The target is a DUF4440 domain-containing protein from Chromobacterium: MEDTDRLYRHLIDKEAALLTKAIRRDVAMLDRMIADDFLEFGASGTAFGKREVLQQLPAAEDGPAIHAQDFQARRLGEDVVQITFKSVRAPASSAPRYTLRSSIWRRRDNAWQMVFHQGTVTEPFAVV

The starting binder is an antibody Fv with a heavy and a light chain: VH: EVQLVESGGGLVQPGGSLKLSCAASGFTFSSYAMNWVRQAPGKGLEWVARIDTPVFDFDTYYADSVKDRFTISRDDSKNTAYLQMNNLKTEDTAVYYCARNPSPTRPGIAYWGQGTLVTVSS VL: QTVVTQEPSLTVSPGGTVTLTCGSSTGAVTDDNYPNWVQQKPGQAPRGLIGSTSNRISGTPARFSGSLLGGKAALTLSGVQPEDEAEYYCLLNYDGVWVFGGGTKLTVL

Predicted complex (target, then binder):
Amino acid sequence: MEDTDRLYRHLIDKEAALLTKAIRRDVAMLDRMIADDFLEFGASGTAFGKREVLQQLPAAEDGPAIHAQDFQARRLGEDVVQITFKSVRAPASSAPRYTLRSSIWRRRDNAWQMVFHQGTVTEPFAVV
Amino acid sequence: EVQLVESGGGLVQPGGSLKLSCAASGFTFSSYAMNWVRQAPGKGLEWVARIDTPVFDFDTYYADSVKDRFTISRDDSKNTAYLQMNNLKTEDTAVYYCARNPSPTRPGIAYWGQGTLVTVSS
Amino acid sequence: QTVVTQEPSLTVSPGGTVTLTCGSSTGAVTDDNYPNWVQQKPGQAPRGLIGSTSNRISGTPARFSGSLLGGKAALTLSGVQPEDEAEYYCLLNYDGVWVFGGGTKLTVL
Repeated sequence: MEDTDRLYRHLIDKEAALLTKAIRRDVAMLDRMIADDFLEFGASGTAFGKREVLQQLPAAEDGPAIHAQDFQARRLGEDVVQITFKSVRAPASSAPRYTLRSSIWRRRDNAWQMVFHQGTVTEPFAVV
Repeated sequence: EVQLVESGGGLVQPGGSLKLSCAASGFTFSSYAMNWVRQAPGKGLEWVARIDTPVFDFDTYYADSVKDRFTISRDDSKNTAYLQMNNLKTEDTAVYYCARNPSPTRPGIAYWGQGTLVTVSS
Repeated sequence: QTVVTQEPSLTVSPGGTVTLTCGSSTGAVTDDNYPNWVQQKPGQAPRGLIGSTSNRISGTPARFSGSLLGGKAALTLSGVQPEDEAEYYCLLNYDGVWVFGGGTKLTVL
């Protein structure tokens, strides 16, 4: 009960950290947090894996930060948690993009890593 | 060897439309952001637009001077970037260059094509 | 409106040293502006020289170096050659948007 709530907060904190410039610049941290078999279906409709993420996320600092809200977590199995949330990215030079997001986190060797992420473009929502 | 070849330039009247293409070779296209930069005759360089990689959801950025008139896009299956230019004005007359970032991990505008001329004149 | 300012022209003797500067109307230039330097010779397409303040682009001669100096980006040419006569542009990033300076015409005499 308290352990489950603590686990969910821990994984939500890790999910939110992956959106920050500090973590995206830290290749060693990205490597620890992302599973070797990671798969993402990006909001643009393109699939990519861990190699692309480690190569490219450090360059993410040439744009505005991603705002994330409405995090929810649910346990799908002993070693599997799904996190869902909403995000918005609003570059100064273009219209905001609103995205629904889902991640799967998996525990292996006492370490939780993101194994899957998907973004889906959606209608504007109230930003908190 | 990195190569960028622009095409689609020409003469167009004010209010008209034109679509430029940038064919890329010699690198993994999906790993690099792509830019358009223009140079009016006898003038300096002006950045126009950038499109990021699939990892960044093809996010786009525009100069204020072209915002809402120009649309940058890319087709990674064809190794090609595009610039759709609508409602063209005489001040859009320039050589248009496509350009690539220095590396997947560094922002910038490092590798350039030879450019294509767009002339907007009545 | 953000303005990036460069010296309009500079002159240097062959073998000399010259420093070009790149200032921002918004304040001090930092690594978070990702200063880049681009060379353009008459009738030619531009060529990238320096990215991310000081990183030489492949093929850039060692006599070109980039730095931050006194709140500006700087391009220093040591041992200038006649073929370095060109126009040099800097560009700065502002939250994903790039702005070019007006360019510096370098004359080698």

At the site, heavy CDR-H2 lies against target A43, S44, T46, F48 and the stretch from E52 to A60, while its aspartates pair with target R89, R97 and R101. Heavy CDR-H3 meets target Q55, and the light chain reaches target R25, E61 and D62. Numbering is sequential along each chain and follows no antibody scheme.

Every structure and binding verdict here comes from computation, not measurement. Each trial makes one mutation in the working design, the best one so far.

How should heavy F56Q be classed: affinity-enhancing, affinity-reducing or affinity-neutral?

Prediction: Affinity-reducing. In CDR-H2, heavy F56 rests against target Q56, L57 and A60. The glutamine cannot be placed reliably, so its contacts are unknown, though losing a nonpolar side chain is a plausible cost.

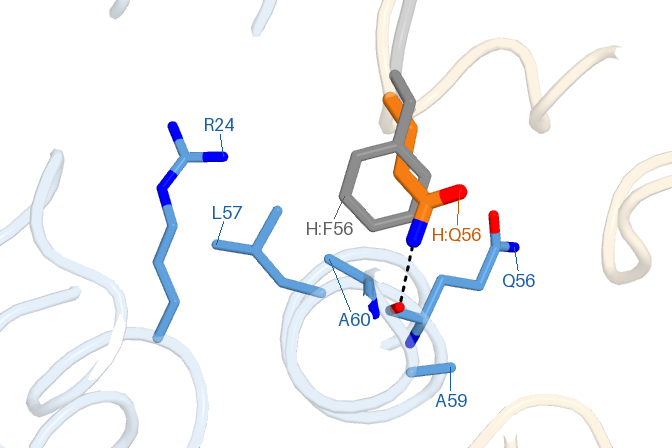
Heavy F56Q near target Q56, L57 and A60, with the old side chain gray, the new one orange and target residues blue. Only one of the repeated predictions is pictured each time, with dashes for its possible hydrogen bonds; the text counts only contacts that most of the models share.

Claim: heavy T105S makes a better binder than the working design. Agree or disagree?

Prediction: Agree, it is expected to bind far better, and the mutation is kept. In CDR-H3, the threonine only grazes target Q55 and A59. Serine forms a backbone-to-backbone hydrogen bond with target A59, and heavy P107 settles against the same alanine. Removing a methyl group probably lets the loop draw closer.

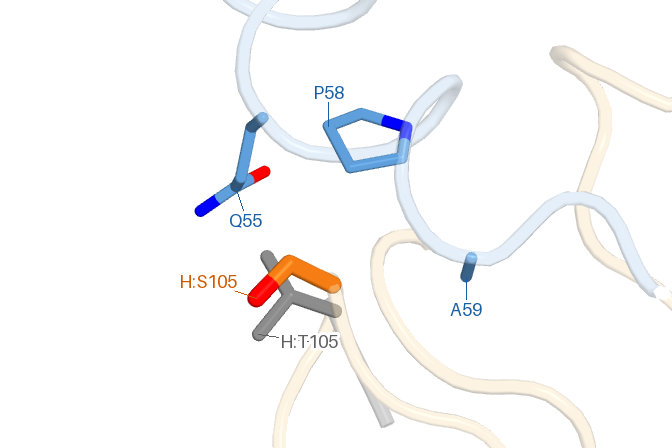
Heavy T105S beside target Q55, P58 and A59.

Does heavy F56V favour binding or disfavour it?

Prediction: Neither, it seems, so phenylalanine stays. Valine holds on to target A60 but gives up target Q56 and L57. Among other shifts, heavy R50 moves its salt bridge from target E61 to D62, and heavy Y61 gains target G63 and P64. A smaller nonpolar residue appears tolerable, perhaps helped by these adjustments.

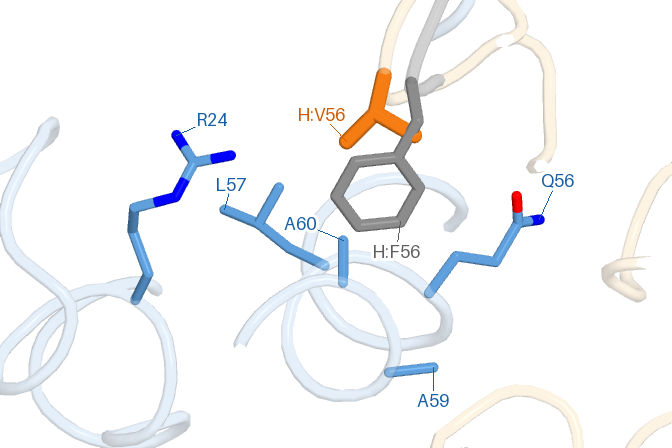
Heavy F56V beside target Q56, L57 and A60.

Does heavy R106Y affect how the antibody binds the target?

Prediction: It doesn't appear to, and arginine stays. Either side chain at this CDR-H3 position merely brushes target A59. Hydrogen bonds come and go elsewhere, with no evident net benefit.

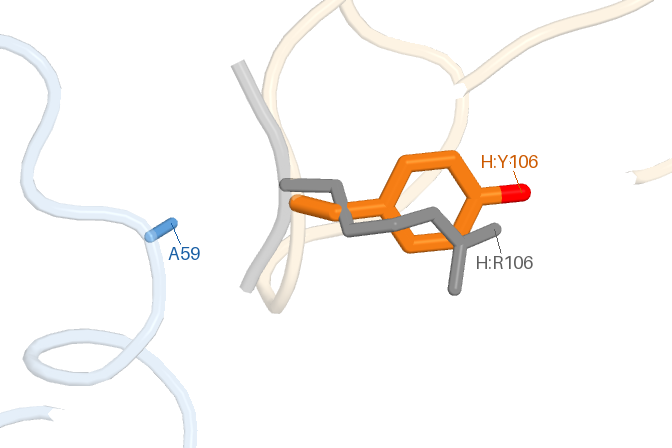
Heavy R106Y near target A59.

Is heavy F56Y affinity-enhancing, affinity-reducing or affinity-neutral?

Prediction: Strongly affinity-reducing. Tyrosine still touches target Q56 and adds a hydrogen bond to its backbone, but loses target L57 and A60. The bond from light N93 to target E61 also goes, as does the contact of heavy P107 with target A59. Since valine is tolerated while glutamine and tyrosine are not, this spot seems to prefer a wholly nonpolar side chain.

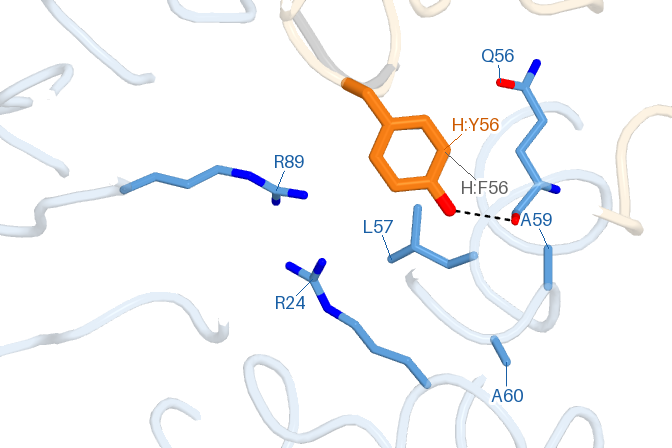
Heavy F56Y with target Q56, L57, A60 and R89.

Claim: the heavy P54Y variant binds better than the working design. Agree or disagree?

Prediction: Agree, its computed binding is better, and it becomes the working design. Proline at this CDR-H2 position reaches only target T46, whereas tyrosine spans target T46, F48 and E52. The broad aromatic ring likely covers surface that proline leaves unused, outweighing the loss of packing between heavy T53 and target Q56.

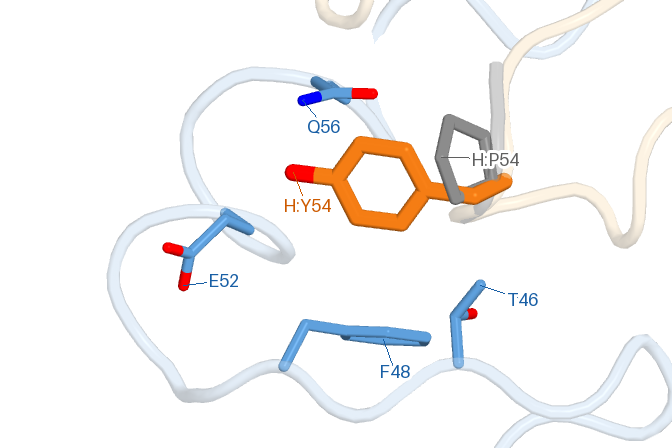
Heavy P54Y beside target T46, F48 and E52.

Is binding favoured or disfavoured by heavy R50H?

Prediction: Disfavoured. Heavy R50, in CDR-H2, lies against target E61 and forms a salt bridge with it. Histidine, shorter and mostly uncharged, scarcely reaches that glutamate, and heavy D59 ends up near the like charge of target D62. A new salt bridge between light D95 and target K21 apparently fails to compensate.

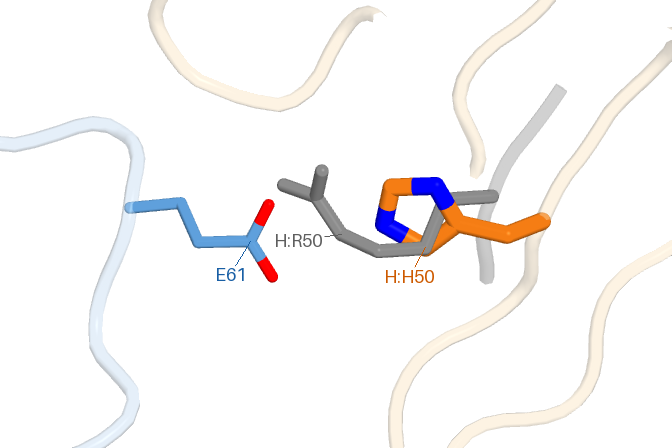
Heavy R50H near target E61.

Does heavy D59R make a difference to binding?

Prediction: It seems to: binding weakens sharply. Heavy D59, in CDR-H2, forms salt bridges with target R89 and R97. Arginine finds a hydrogen bond to the backbone of target A60, but sets a positive charge beside target R89, which also loses its contacts with heavy Y61. Trading attraction for repulsion is the likely cause.

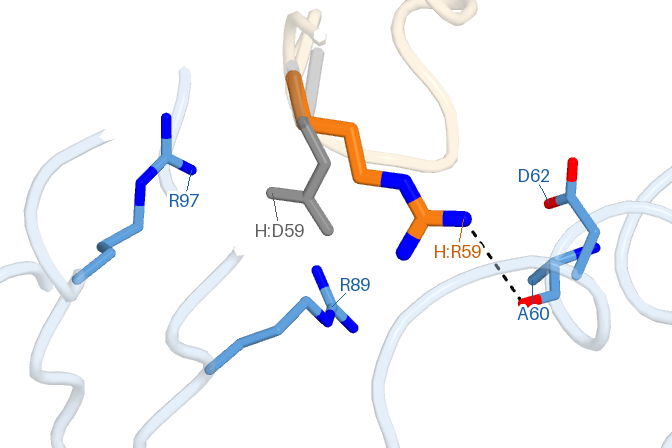
Heavy D59R with target A60, R89 and R97.

Which describes heavy S105L: affinity-enhancing, affinity-reducing or affinity-neutral?

Prediction: Affinity-reducing, by a wide margin. In the working design, the backbone of heavy S105 now hydrogen-bonds to the backbones of both target Q55 and A59. Leucine replaces these bonds with packing against target Q55 and P58. Its bulk probably holds the main chains apart.

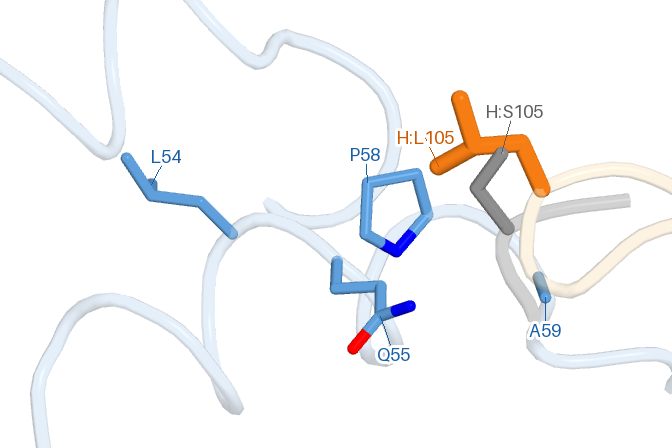
Heavy S105L beside target Q55, P58 and A59.

Claim: heavy D59W improves on the working design. Agree or disagree?

Prediction: Disagree; it is expected to bind far worse. Tryptophan spreads over target P91, S94, A95 and R97 and hydrogen-bonds to that serine, but the salt bridges to target R89 and R97 are gone. Taken with heavy D59R, this suggests that negative charge matters more here than contact area.

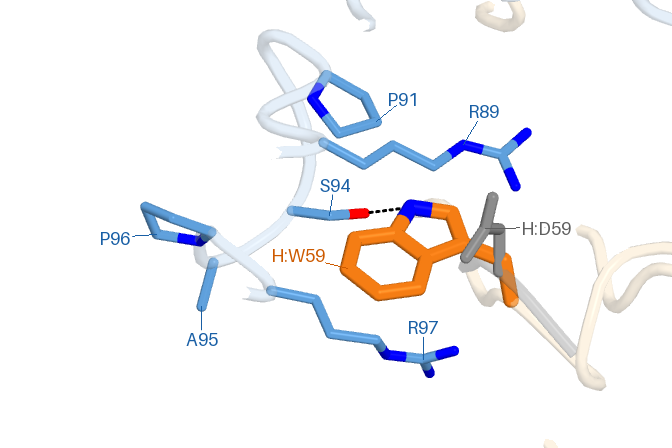
Heavy D59W among target R89, P91, S94 and R97.

Does heavy D57G work for binding or against it?

Prediction: Heavily against it. This CDR-H2 aspartate sits against target A43 and hydrogen-bonds to the backbone of target A43 and S44. Glycine offers only a backbone hydrogen bond to target R97. The mutation removes an apparent anchor and may also loosen the loop.

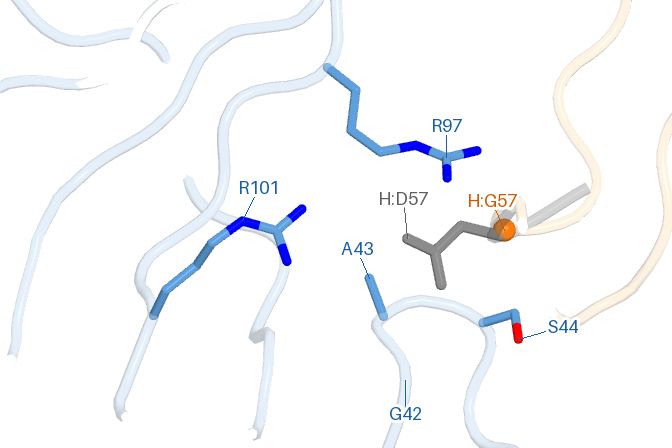
Heavy D57G with target A43, S44 and R97.

Does heavy T53V alter how well the antibody binds?

Prediction: It seems to: binding becomes much weaker. Heavy T53, in CDR-H2, hydrogen-bonds to target Q56, while valine simply leans on it. Heavy Y61 also loses its packing against target R89. Threonine and valine are nearly the same shape, which points to the hydroxyl as the important feature.

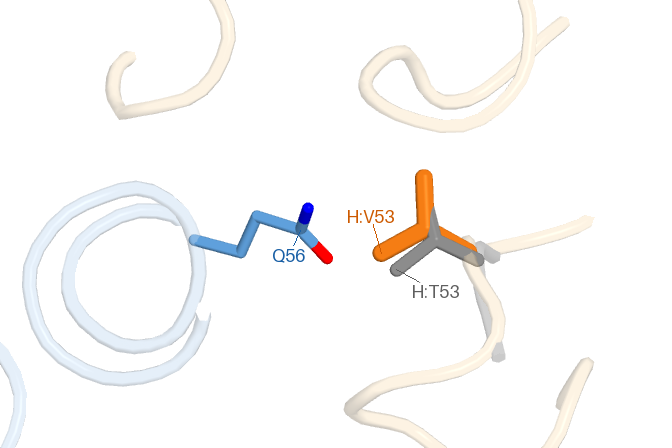
Heavy T53V beside target Q56.

Does light G96L count as affinity-enhancing, affinity-reducing or affinity-neutral?

Prediction: Affinity-reducing. Light G96, in CDR-L3, shares a main-chain hydrogen bond with target E61. Leucine touches target E61, G63, P64 and P91 but loses that bond. Glycine may permit a close approach or a backbone shape that leucine cannot match.

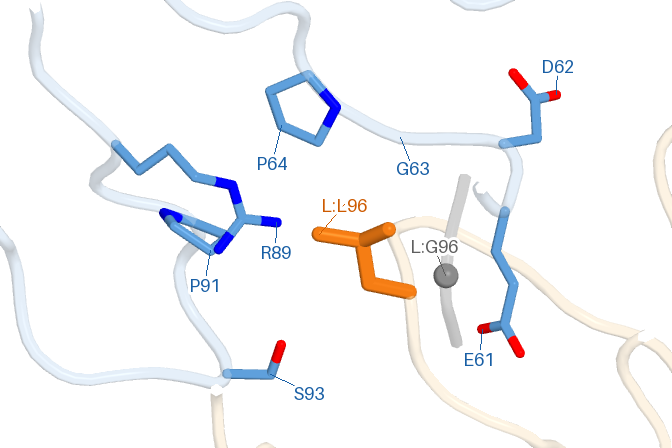
Light G96L among target E61, G63, P64 and P91.

Claim: heavy S105I gives tighter binding than the working design. Agree or disagree?

Prediction: Disagree; modelled binding is far worse. Isoleucine presses against target Q55, without serine's backbone bonds to target Q55 and A59. Like the original threonine, it branches next to the backbone, which probably crowds this spot.

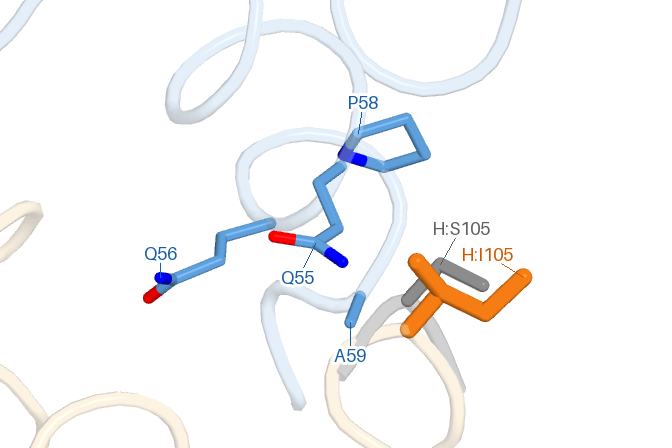
Heavy S105I beside target Q55, P58 and A59.

Does heavy S105Y favour or disfavour binding?

Prediction: It disfavours it greatly. Tyrosine likewise lies against target Q55 and forfeits the backbone bonds to target Q55 and A59. Threonine, leucine, isoleucine and tyrosine all trail serine, so size seems to matter more than having a hydroxyl.

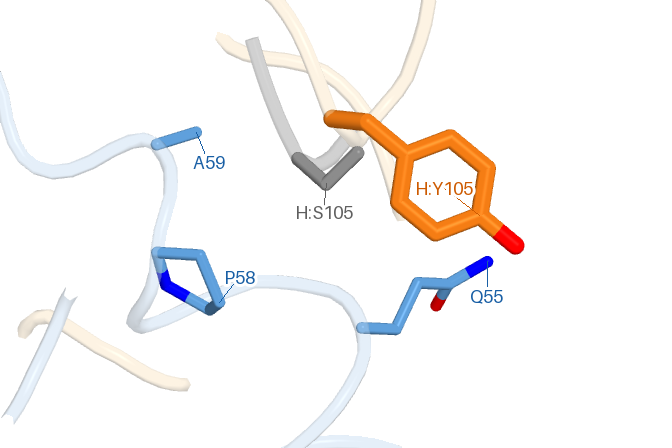
Heavy S105Y beside target Q55, P58 and A59.

The best design overall carries heavy T105S and heavy P54Y and is predicted to bind far better than the start, with a confidently modelled interface: VH: EVQLVESGGGLVQPGGSLKLSCAASGFTFSSYAMNWVRQAPGKGLEWVARIDTYVFDFDTYYADSVKDRFTISRDDSKNTAYLQMNNLKTEDTAVYYCARNPSPSRPGIAYWGQGTLVTVSS VL: QTVVTQEPSLTVSPGGTVTLTCGSSTGAVTDDNYPNWVQQKPGQAPRGLIGSTSNRISGTPARFSGSLLGGKAALTLSGVQPEDEAEYYCLLNYDGVWVFGGGTKLTVL

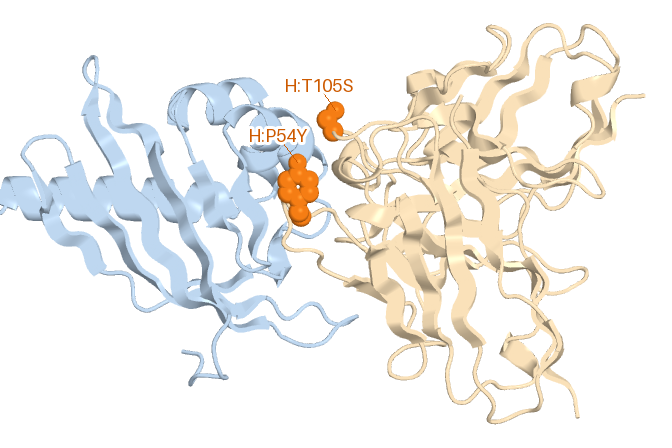
The whole final complex, with the target pale blue, the binder pale orange and the side chains from heavy P54Y and T105S as orange spheres.

What does this target want from a binder?

The predictions favour an interface centred on heavy CDR-H2. Its packing positions suit an aromatic ring at heavy 54, over target T46, F48 and E52, and a nonpolar residue at heavy 56, where phenylalanine and valine fare alike. Its polar positions call for matched partners: heavy R50 with target E61, heavy T53 with target Q56, heavy D57 with the backbone of target A43 and S44, and heavy D59 with target R89 and R97.

Where backbone meets backbone, the predictions favour small residues: serine at heavy 105, against target Q55 and A59, and glycine at light 96, against target E61. Heavy 106 accepts arginine or tyrosine. The changes to avoid are bulk at heavy 105 or light 96, a polar group at heavy 56, and extra packing bought at the price of these salt bridges and hydrogen bonds.